# Reading an antibody interface with a YcfA family protein

The target was a YcfA family protein from Bacteria candidate phyla: MPKIPTLKSREVEHILERAGFVFIRQKGSHRMYIQGMRAVVLPWHTKDLRKGTLSNIIARSGLSVEEFLNLR

The starting binder was an antibody Fv: VH: EVQLVQSGAEVKKPGESLKISCKGSGYDFDFLYIGWVRQMPGKGLEWMGVILLWNSYTRYSPSFQGQVTISADKSISTAYLQWSSLKASDTAMYYCARIDFELDDEGYVVLMDVWGKGTTVTVSS VL: QSVLTQPPSASGTPGQRVTISCSGSSSNFGSYNFYWYQQLPGTAPKLFIYRGDKRPSGVPDRFSGSKSGTSASLAISGLRSEDEADYYCAAEDRSGNTYVFGTGTKVTVL

In silico complex, binder last:
């Protein structure tokens, strides 16, 4: 299983969009993206995402770690 | 408070076209996400598909892909469900519902918390 | 595709506890978010339970939910005549990225 790299919010947004997620709203420093009946909340800042946060985003996207990273 | 107002009952013949509507009101309208649900007479609920009014992002249940068209006019906060050629088996109640994604201490849930009153569609020869 | 199976009916007398089951048939590992909807005759469904055991504001606490694996249960304690309705469980089918309603249970108050 590939290890989860360090990624920034912009990089994750690009991956989500390539996976077919669409922006639905921003509340404070968090942006919500949806695909059908899935939702992912992405902290919106310029710093690296915490590994735990990134892991949750990948899981909620419905993608494997490999599929997610291949969409970089 | 948030309301979804659906168009009135329809009586149609097989082969006719139909477009029914679901208008949102009383709400922050930037990002209205509407689902459609069919209920055939005496039967259960069936999820048909969804639309995000802001950008017309649409996704269908596999069972309804190609059977109906879901569309929107964001300028009037309205979602539509339409048929190009009705069949008797399209006779049903059609509900729209707001889909919201709410966070709690366990993560996200998908809520259909606001429902329209439904539009009865009757298709008979 | 997931199927959510419910008993077609359940009944009780006023004051009794009625329990409705909801069983998933999917090969998924049982991480469903379960929901329950009440549909009174001639009306739209109303959300009563989300995430298996949470009540939205305005739903009486005599309605309670539980979940285990791919199964969920709705209990109505202190049954009242106004509880006579159809009840549907629902869940996200994460593998198919869809929303699935259960087969429905008609609750009759005797």
């Amino acid at each position: 299983m590939p290890k989860i790299p360090t990624l920034k919010s912009r990089e994750v947004e690009h991956i989500l969009e390539r996976a077919g997620f669409v922006f639905i709203r921003q509340k404070g420093s968090h942006r919500m993206y949806i695909q059908g009946m899935r939702a992912v909340v992405l902290p919106w800042h310029t710093k690296d995402l915490r590994k735990g946060t990134l892991s949750n985003i990948i899981a909620r996207s419905g993608l494997s770690v490999e599929e997610f990273l291949n969409l970089r | 408070e948030v309301q979804l107002v659906q168009s009135g009952a329809e009586v149609k013949k097989p082969g006719e076209s139909l477009k029914i509507s679901c208008k949102g009101s009383g709400y922050d309208f930037d990002f209205l996400y509407i689902g459609w649900v069919r209920q055939m007479p005496g039967k259960g609920l069936e999820w048909m598909g969804v639309i995000l009014l802001w950008n017309s992002y649409t996704r269908y249940s596999p069972s309804f892909q190609g059977q109906v068209t879901i569309s929107a006019d964001k300028s009037i906060s309205t979602a539509y469900l339409q048929w190009s050629s009705l069949k008797a088996s399209d006779t049903a109640m059609y509900y729209c519902a707001r889909i919201d994604f709410e966070l709690d201490d366990e993560g996200y849930v998908v809520l259909m918390d606001v429902w329209g009153k439904g539009t009865t569609v009757t298709v008979s020869s | 595709q997931s199927v959510l199976t419910q008993p077609p009916s359940a009944s009780g007398t006023p004051g009794q506890r009625v329990t409705i089951s909801c069983s998933g048939s999917s090969s998924n590992f049982g991480s469903y978010n379960f929901y329950w909807y009440q549909q009174l005759p001639g009306t739209a469904p109303k959300l009563f339970i989300y995430r298996g055991d949470k009540r939205p504001s305005g739903v009486p606490d005599r309605f309670s939910g539980s979940k285990s694996g791919t199964s969920a249960s709705l209990a109505i304690s202190g049954l009242r005549s106004e509880d006579e309705a159809d009840y549907y469980c629902a869940a996200e089918d994460r593998s198919g990225n869809t929303y699935v309603f259960g087969t429905g249970t008609k609750v009759t108050v005797l």

Binder residues are labelled HC (heavy chain) or LC (light chain), and residues without either label belong to the target. Numbering runs sequentially along each chain rather than by an antibody scheme.

The site lay mainly on target strands bearing V22, F23, I24, R25, M32, I34, A39 and V41, and on the loop at G36 and M37. CDR-H1 and CDR-H2 covered I24, I34 and G36, CDR-H3 reached from R25 to M37 and V41, and CDR-L3 met Q35, M37 and R38.

All structures and binding outcomes here were computational estimates, and none was measured. Each step made one or more swaps in the current lead, the best design up to that point, and was compared with it.

## The heavy chain over I24 and the M37 loop

Step 1 combined HC F31L+Y33F+W54Y. HC F31 had rested on F23 and I24, and HC W54 had grazed F23. HC Y33 had covered I24 and I34 while hydrogen bonding to the G36 backbone. Computed binding went down sharply, and the swaps were dropped. No reliable pose emerged. Losing the tyrosine hydroxyl was a plausible cause, but no swap could be singled out.

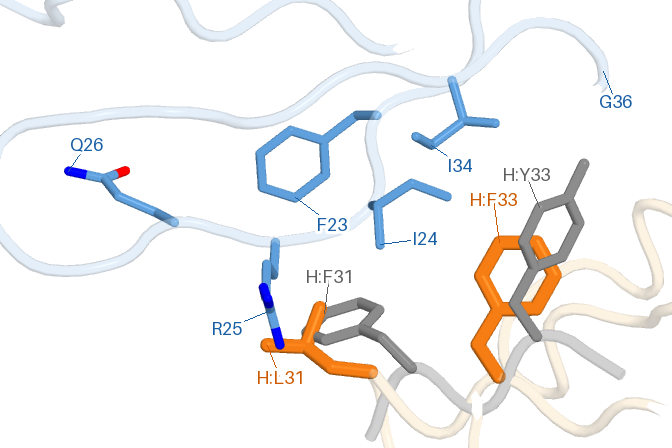
HC Y33F+F31L is shown with target F23, I24, I34 and G36, with old side chains gray, new ones orange and target residues blue. Dashes in these pictures mark polar contacts in a single prediction; a bond that most other predictions lack is treated as absent in the text.

Step 2, HC I99L, altered a CDR-H3 residue lying against M37. Predicted binding stayed about level, so the starting design remained the current lead. Leucine also met M37, suggesting that either branching pattern could serve this nonpolar contact.

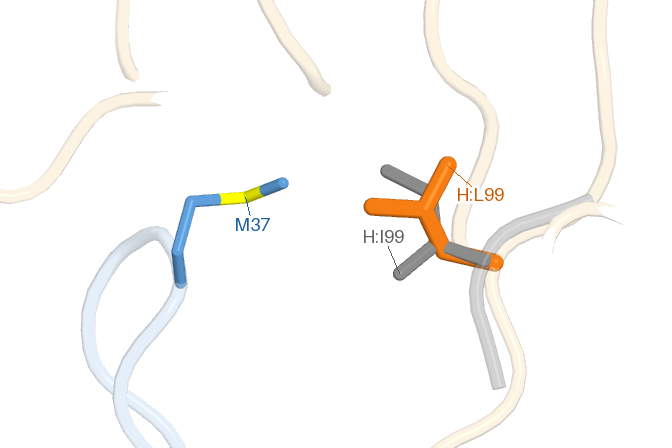
HC I99L is shown beside target M37.

In step 3, HC L52K replaced the CDR-H2 leucine that sat on I24. The variant was a far poorer predicted binder and could not be placed on the target with confidence. A charged amine is costly to strip of water, which probably made lysine a bad neighbor for this hydrophobic patch.

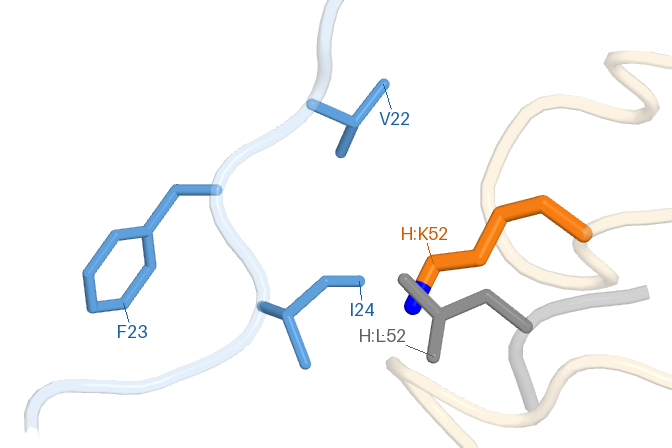
HC L52K is shown with target V22, F23 and I24.

Step 4 tried HC F101I in CDR-H3. The phenylalanine had spanned M32, I34, M37 and A39, with its backbone hydrogen bonded to R25. This design was predicted to bind worse. Isoleucine only skimmed R25, M32, I34 and A39, and HC F31 lost touch with F23. The smaller side chain apparently could not cover the surface that the ring had.

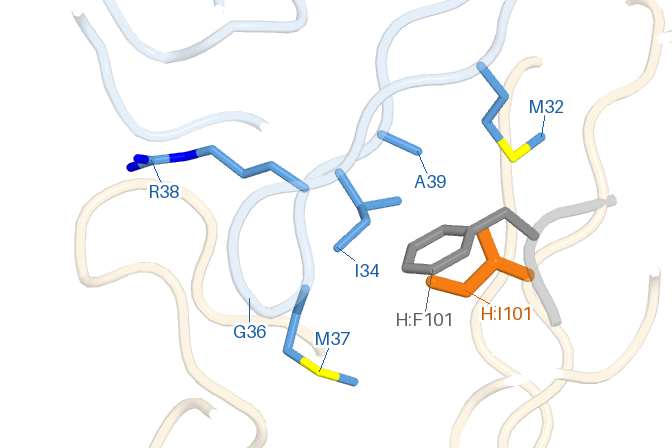
HC F101I is shown with target M32, I34, M37 and A39.

Step 5, HC V50I, enlarged a CDR-H2 residue that had just reached M37. Computed binding went down. Isoleucine pressed against G36, and LC N97 lost a hydrogen bond to Q35. The extra methylene may have nudged the target loop out of line with the light chain.

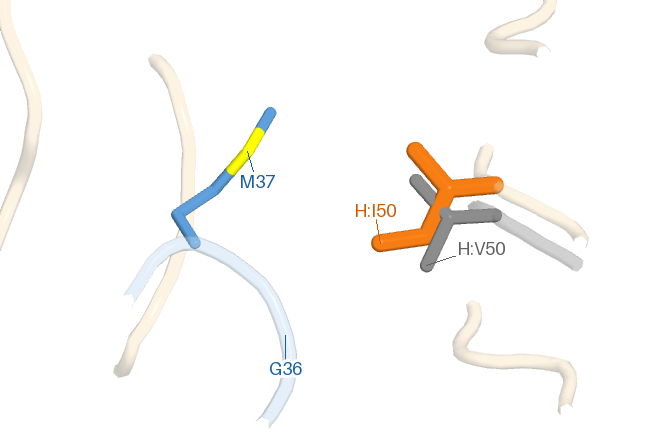
HC V50I is shown beside target G36 and M37.

Step 6 joined HC Y33K+W54R+L103Y. HC Y33 had engaged I24, I34 and G36, HC W54 had brushed F23, and HC L103 in CDR-H3 had leaned on V41. Predicted binding hardly moved, and the swaps were not kept.

The lysine retained I34 and the G36 hydrogen bond, the arginine brushed F23, and the new tyrosine covered both M32 and V41. Elsewhere, HC V50 closed on G36 and M37, while HC F31 lost F23 and HC Y57 lost V22 and I34. Gains and losses may have cancelled.

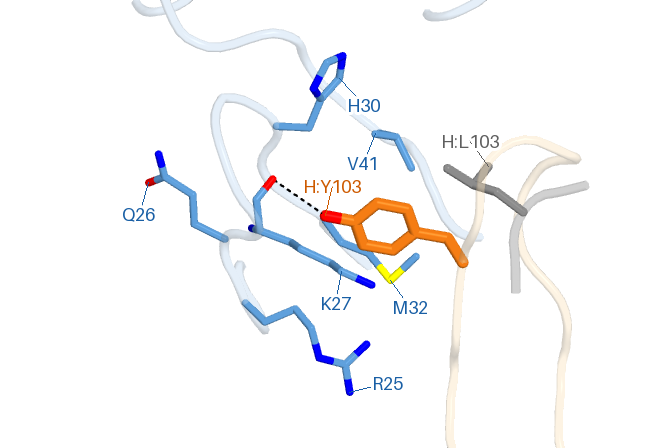
HC L103Y is shown with target residues including R25, M32 and V41.

## The light chain rim

Step 7 made LC G96L in CDR-L3, where the glycine had no lasting contact with the target. The result was a better predicted binder and became the current lead. Leucine made no lasting contact either, so the contacts did not explain the gain. One possibility was that replacing flexible glycine steadied the loop carrying LC R94 and LC N97, which both hydrogen bonded to the target.

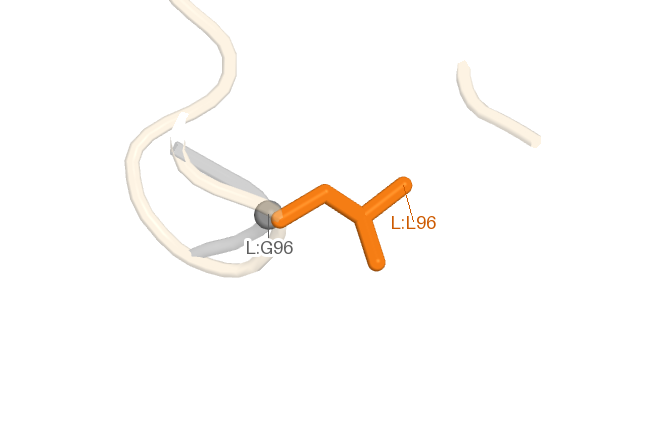
LC G96L is shown with no target residue close enough to draw.

With LC G96L carried forward, step 8 added LC Y32E at a CDR-L1 position that did not consistently reach the target. Computed binding was essentially unchanged, and the swap was set aside. Glutamate also stayed clear of the target, perhaps explaining why its charge was tolerated. HC Y108 picked up a contact with R60, on a target helix.

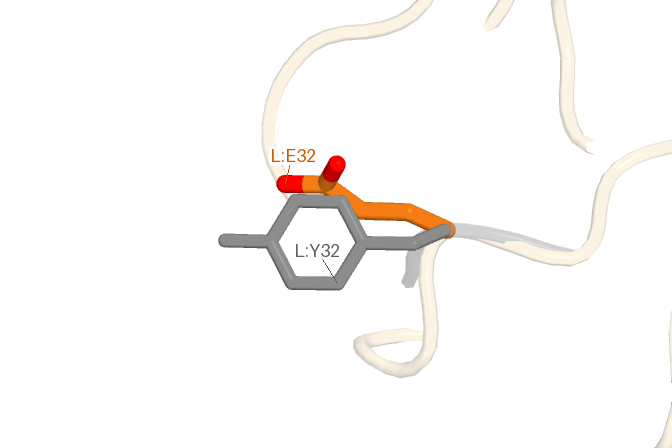
LC Y32E is shown without target residues, none being near enough.

## Aromatic side chains along the target strands

Step 9, HC Y57F, removed the hydroxyl from a CDR-H2 tyrosine that had touched V22, I34 and Q35 and hydrogen bonded to the G36 backbone. It was predicted to bind worse than the current lead. Phenylalanine kept only V22, although HC V50 gained M37 and HC L52 gained V22. The hydroxyl probably both supplied the bond and held the ring against I34 and Q35.

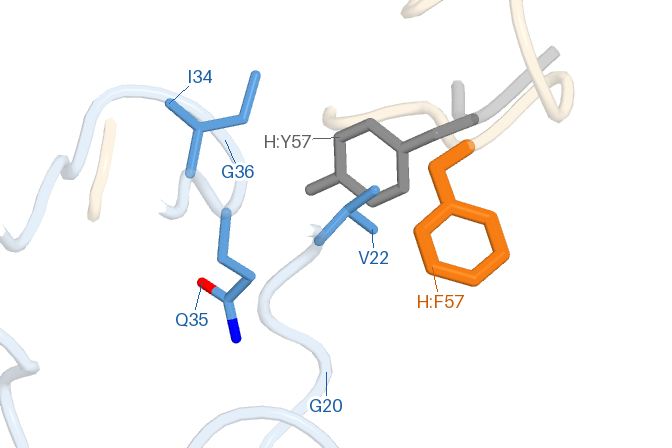
HC Y57F is shown with target V22, I34, Q35 and G36.

Step 10 tested HC W54R alone. In the current lead, this CDR-H2 tryptophan had no persistent target contact. Predicted binding held steady, and tryptophan stayed. Arginine lay against I24 and hydrogen bonded to the backbone of F23 and I24, but HC Y57 lost I34. Exposed hydrogen bonds compete with water, so the new ones may have added little.

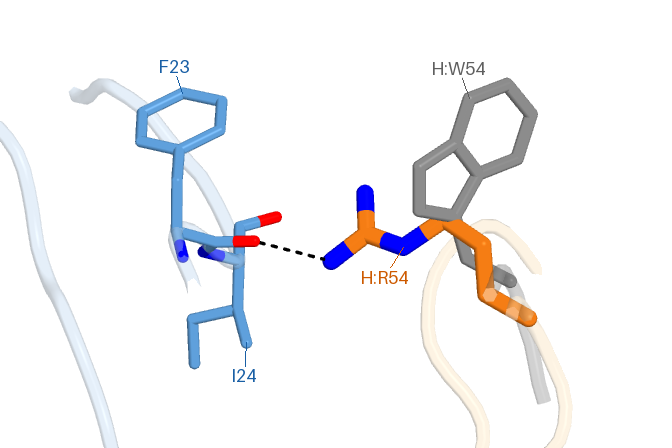
HC W54R is shown beside target F23 and I24.

Step 11 combined HC Y33R+L52V+F101I. The tyrosine had held I24, I34 and G36, the leucine I24, and the phenylalanine the patch around M32 and A39. Computed binding went down steeply. Arginine kept I34 but lost the G36 bond and sat near the similarly charged R25. Valine fell short of the target, isoleucine made only glancing contact, and HC Y57 traded V22 and I34 for packing against G36. HC F101I had already been unfavorable alone, and the other swaps probably compounded it.

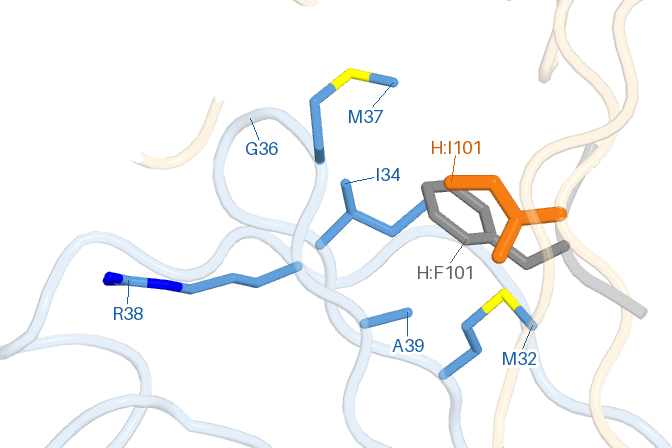
HC F101I is shown among target M32, I34, M37 and A39.

Step 12 made HC Y33H+L52Y+Y108L. It changed the same neighbors of I24, along with a CDR-H3 tyrosine that lacked a stable contact in the current lead. This was a much poorer predicted binder. Histidine kept only I24, the new HC Y52 took over I34 and the G36 bond, and leucine reached A39. Meanwhile HC F31 lost I24, HC Y57 lost I34, and HC F101 lost its bond to R25. Supplying the G36 bond from another position apparently did not preserve the surrounding fit.

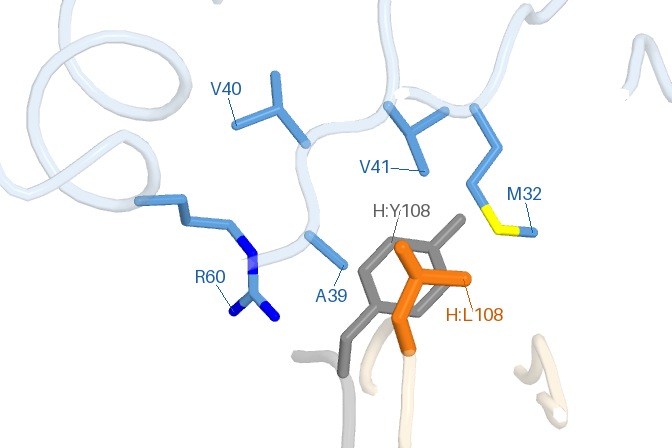
HC Y108L is shown with target M32, A39, V41 and R60.

Step 13 isolated HC Y33R, replacing the CDR-H1 ring that had bridged I24 and I34 and bonded to G36. The design was predicted to bind far worse, with no dependable pose. Repulsion from R25, suggested by step 11, may have contributed. Yet lysine, also positive, had been tolerated alongside other swaps in step 6, where it kept the G36 bond. Shape and hydrogen bond geometry therefore seemed to matter beyond charge alone.

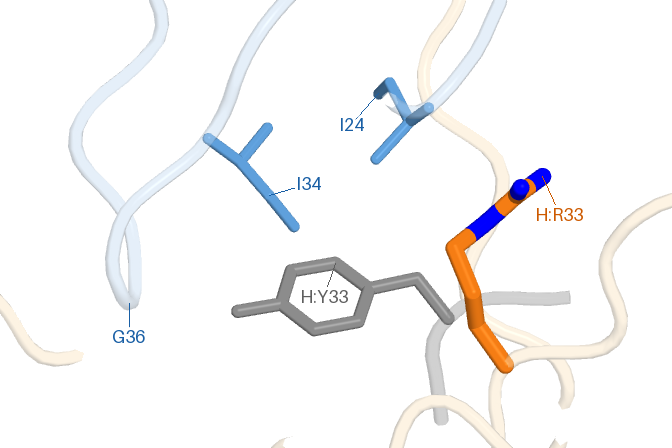
HC Y33R is shown with target I24, I34 and G36.

## Around R25, M37 and R38

Step 14 brought together HC L52F+D100H+Y108M. The leucine had touched I24, the CDR-H3 aspartate had formed a salt bridge with R25, and the tyrosine had no regular partner. Computed binding went down by a large margin. Phenylalanine still met I24 and methionine spread over M32, A39 and V41, but histidine scarcely reached R25. The lost salt bridge was a likely cause, though HC D100H was never tested alone.

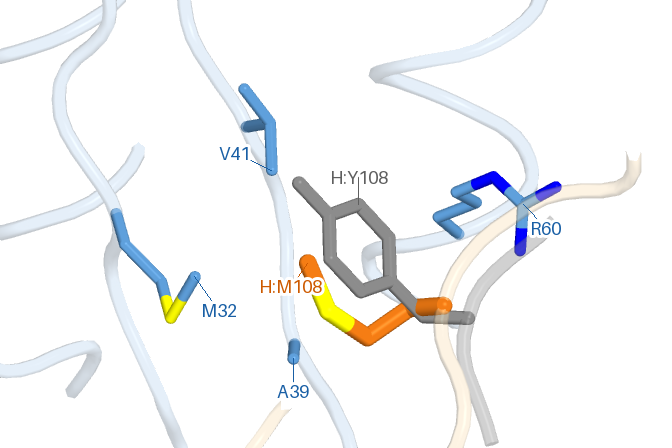
HC Y108M is shown with target M32, A39, V41 and R60.

Step 15, LC E92D, shortened a CDR-L3 glutamate at the fringe of M37. Predicted binding was about the same, leaving the current lead in place. Aspartate no longer reached the target, and HC Y108 gained R60. The faint M37 contact appeared dispensable.

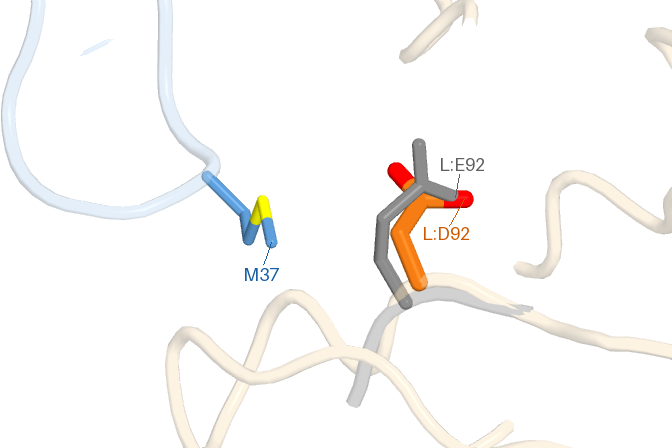
LC E92D is shown near target M37.

In step 16, HC F101E put an acid in place of the ring covering M32, I34, M37 and A39. A far poorer predicted binder resulted, without a trustworthy pose. Although R25 was nearby, this surface was mostly nonpolar. Together with the isoleucine result, this suggested a need for both hydrophobicity and breadth.

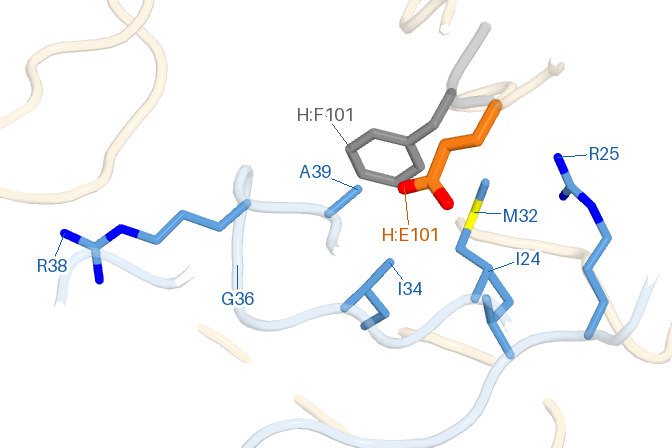
HC F101E, laid onto the earlier design's pose, is shown with target R25, M32, I34 and A39.

Step 17 spanned both chains with HC F29S + HC F31N + LC S95I. In CDR-H1, HC F29 had made no sustained target contact, while HC F31 had lain against I24 and R25. LC S95 in CDR-L3 had grazed R38. Computed binding went up, and this design became the current lead.

HC S29 stayed off the target, HC N31 only brushed I24 and R25, and LC I95 remained at the edge of R38. These contacts did not account for the improvement. A change in loop shape was possible, but no individual swap could take the credit.

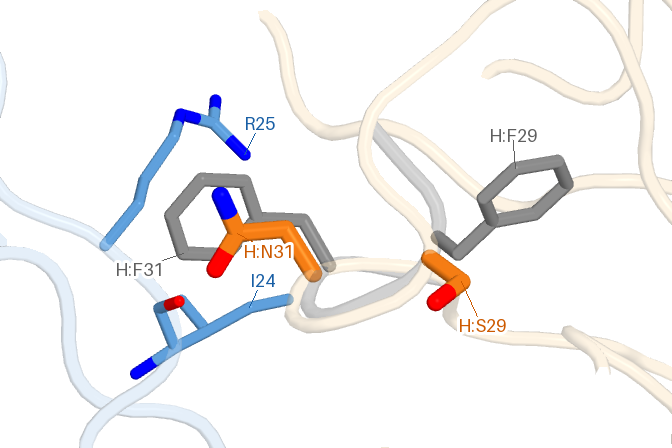
HC F31N+F29S is shown with target I24 and R25.

Step 18 applied LC Y99S to that design, trimming a CDR-L3 tyrosine that had flanked M37. The variant was predicted to bind worse and was discarded. Serine still touched M37, but presumably buried much less of it than the ring had.

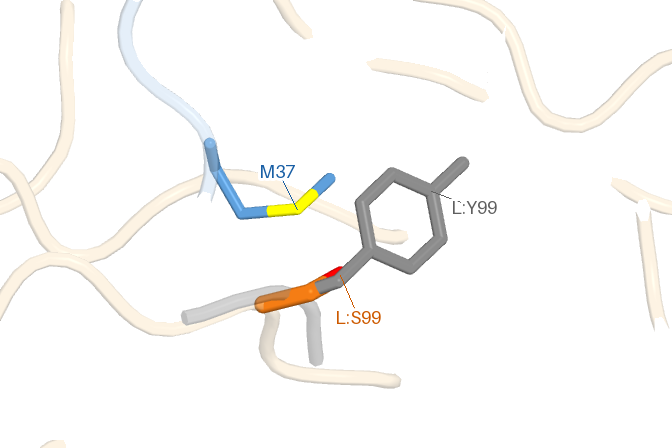
LC Y99S is shown beside target M37.

## The whole interface

The best design came from step 17 and carried HC F29S+F31N and LC S95I+G96L. It was a far better predicted binder than the start, and its interface was modelled with confidence.

Its sequence was: VH: EVQLVQSGAEVKKPGESLKISCKGSGYDSDNLYIGWVRQMPGKGLEWMGVILLWNSYTRYSPSFQGQVTISADKSISTAYLQWSSLKASDTAMYYCARIDFELDDEGYVVLMDVWGKGTTVTVSS VL: QSVLTQPPSASGTPGQRVTISCSGSSSNFGSYNFYWYQQLPGTAPKLFIYRGDKRPSGVPDRFSGSKSGTSASLAISGLRSEDEADYYCAAEDRILNTYVFGTGTKVTVL

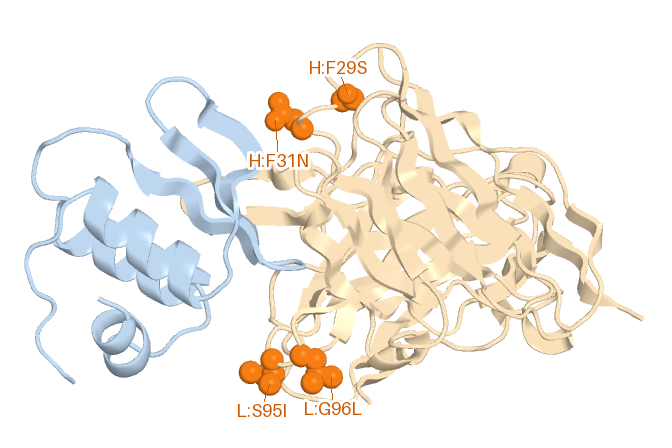
The whole final complex is shown with the target pale blue, the binder pale orange and side chains that differ from the start as orange spheres.

The predictions favored a binder that covered the target's nonpolar strand surface while hydrogen bonding to the backbone around G36. That meant a broad hydrophobic ring at HC F101, leucine at HC L52 against I24, and side chains at HC Y33 and HC Y57 able both to pack and to bond to G36. An acid at HC D100 opposite R25 probably helped too.

Around M37, the predictions preferred a large ring at LC Y99 and compact valine at HC V50. HC W47 and HC V110 also enclosed M37, while LC N97 and the LC R94 backbone bonded to the stretch from Q35 to R38, though these positions were never varied.

The swaps to avoid, by these predictions, were lysine at HC L52, arginine at HC Y33, a smaller or charged residue at HC F101, and loss of the HC Y57 hydroxyl. Extra contacts alone did not ensure better computed binding. The gains came from peripheral positions in CDR-L3 and possibly CDR-H1, with the central residues left in place.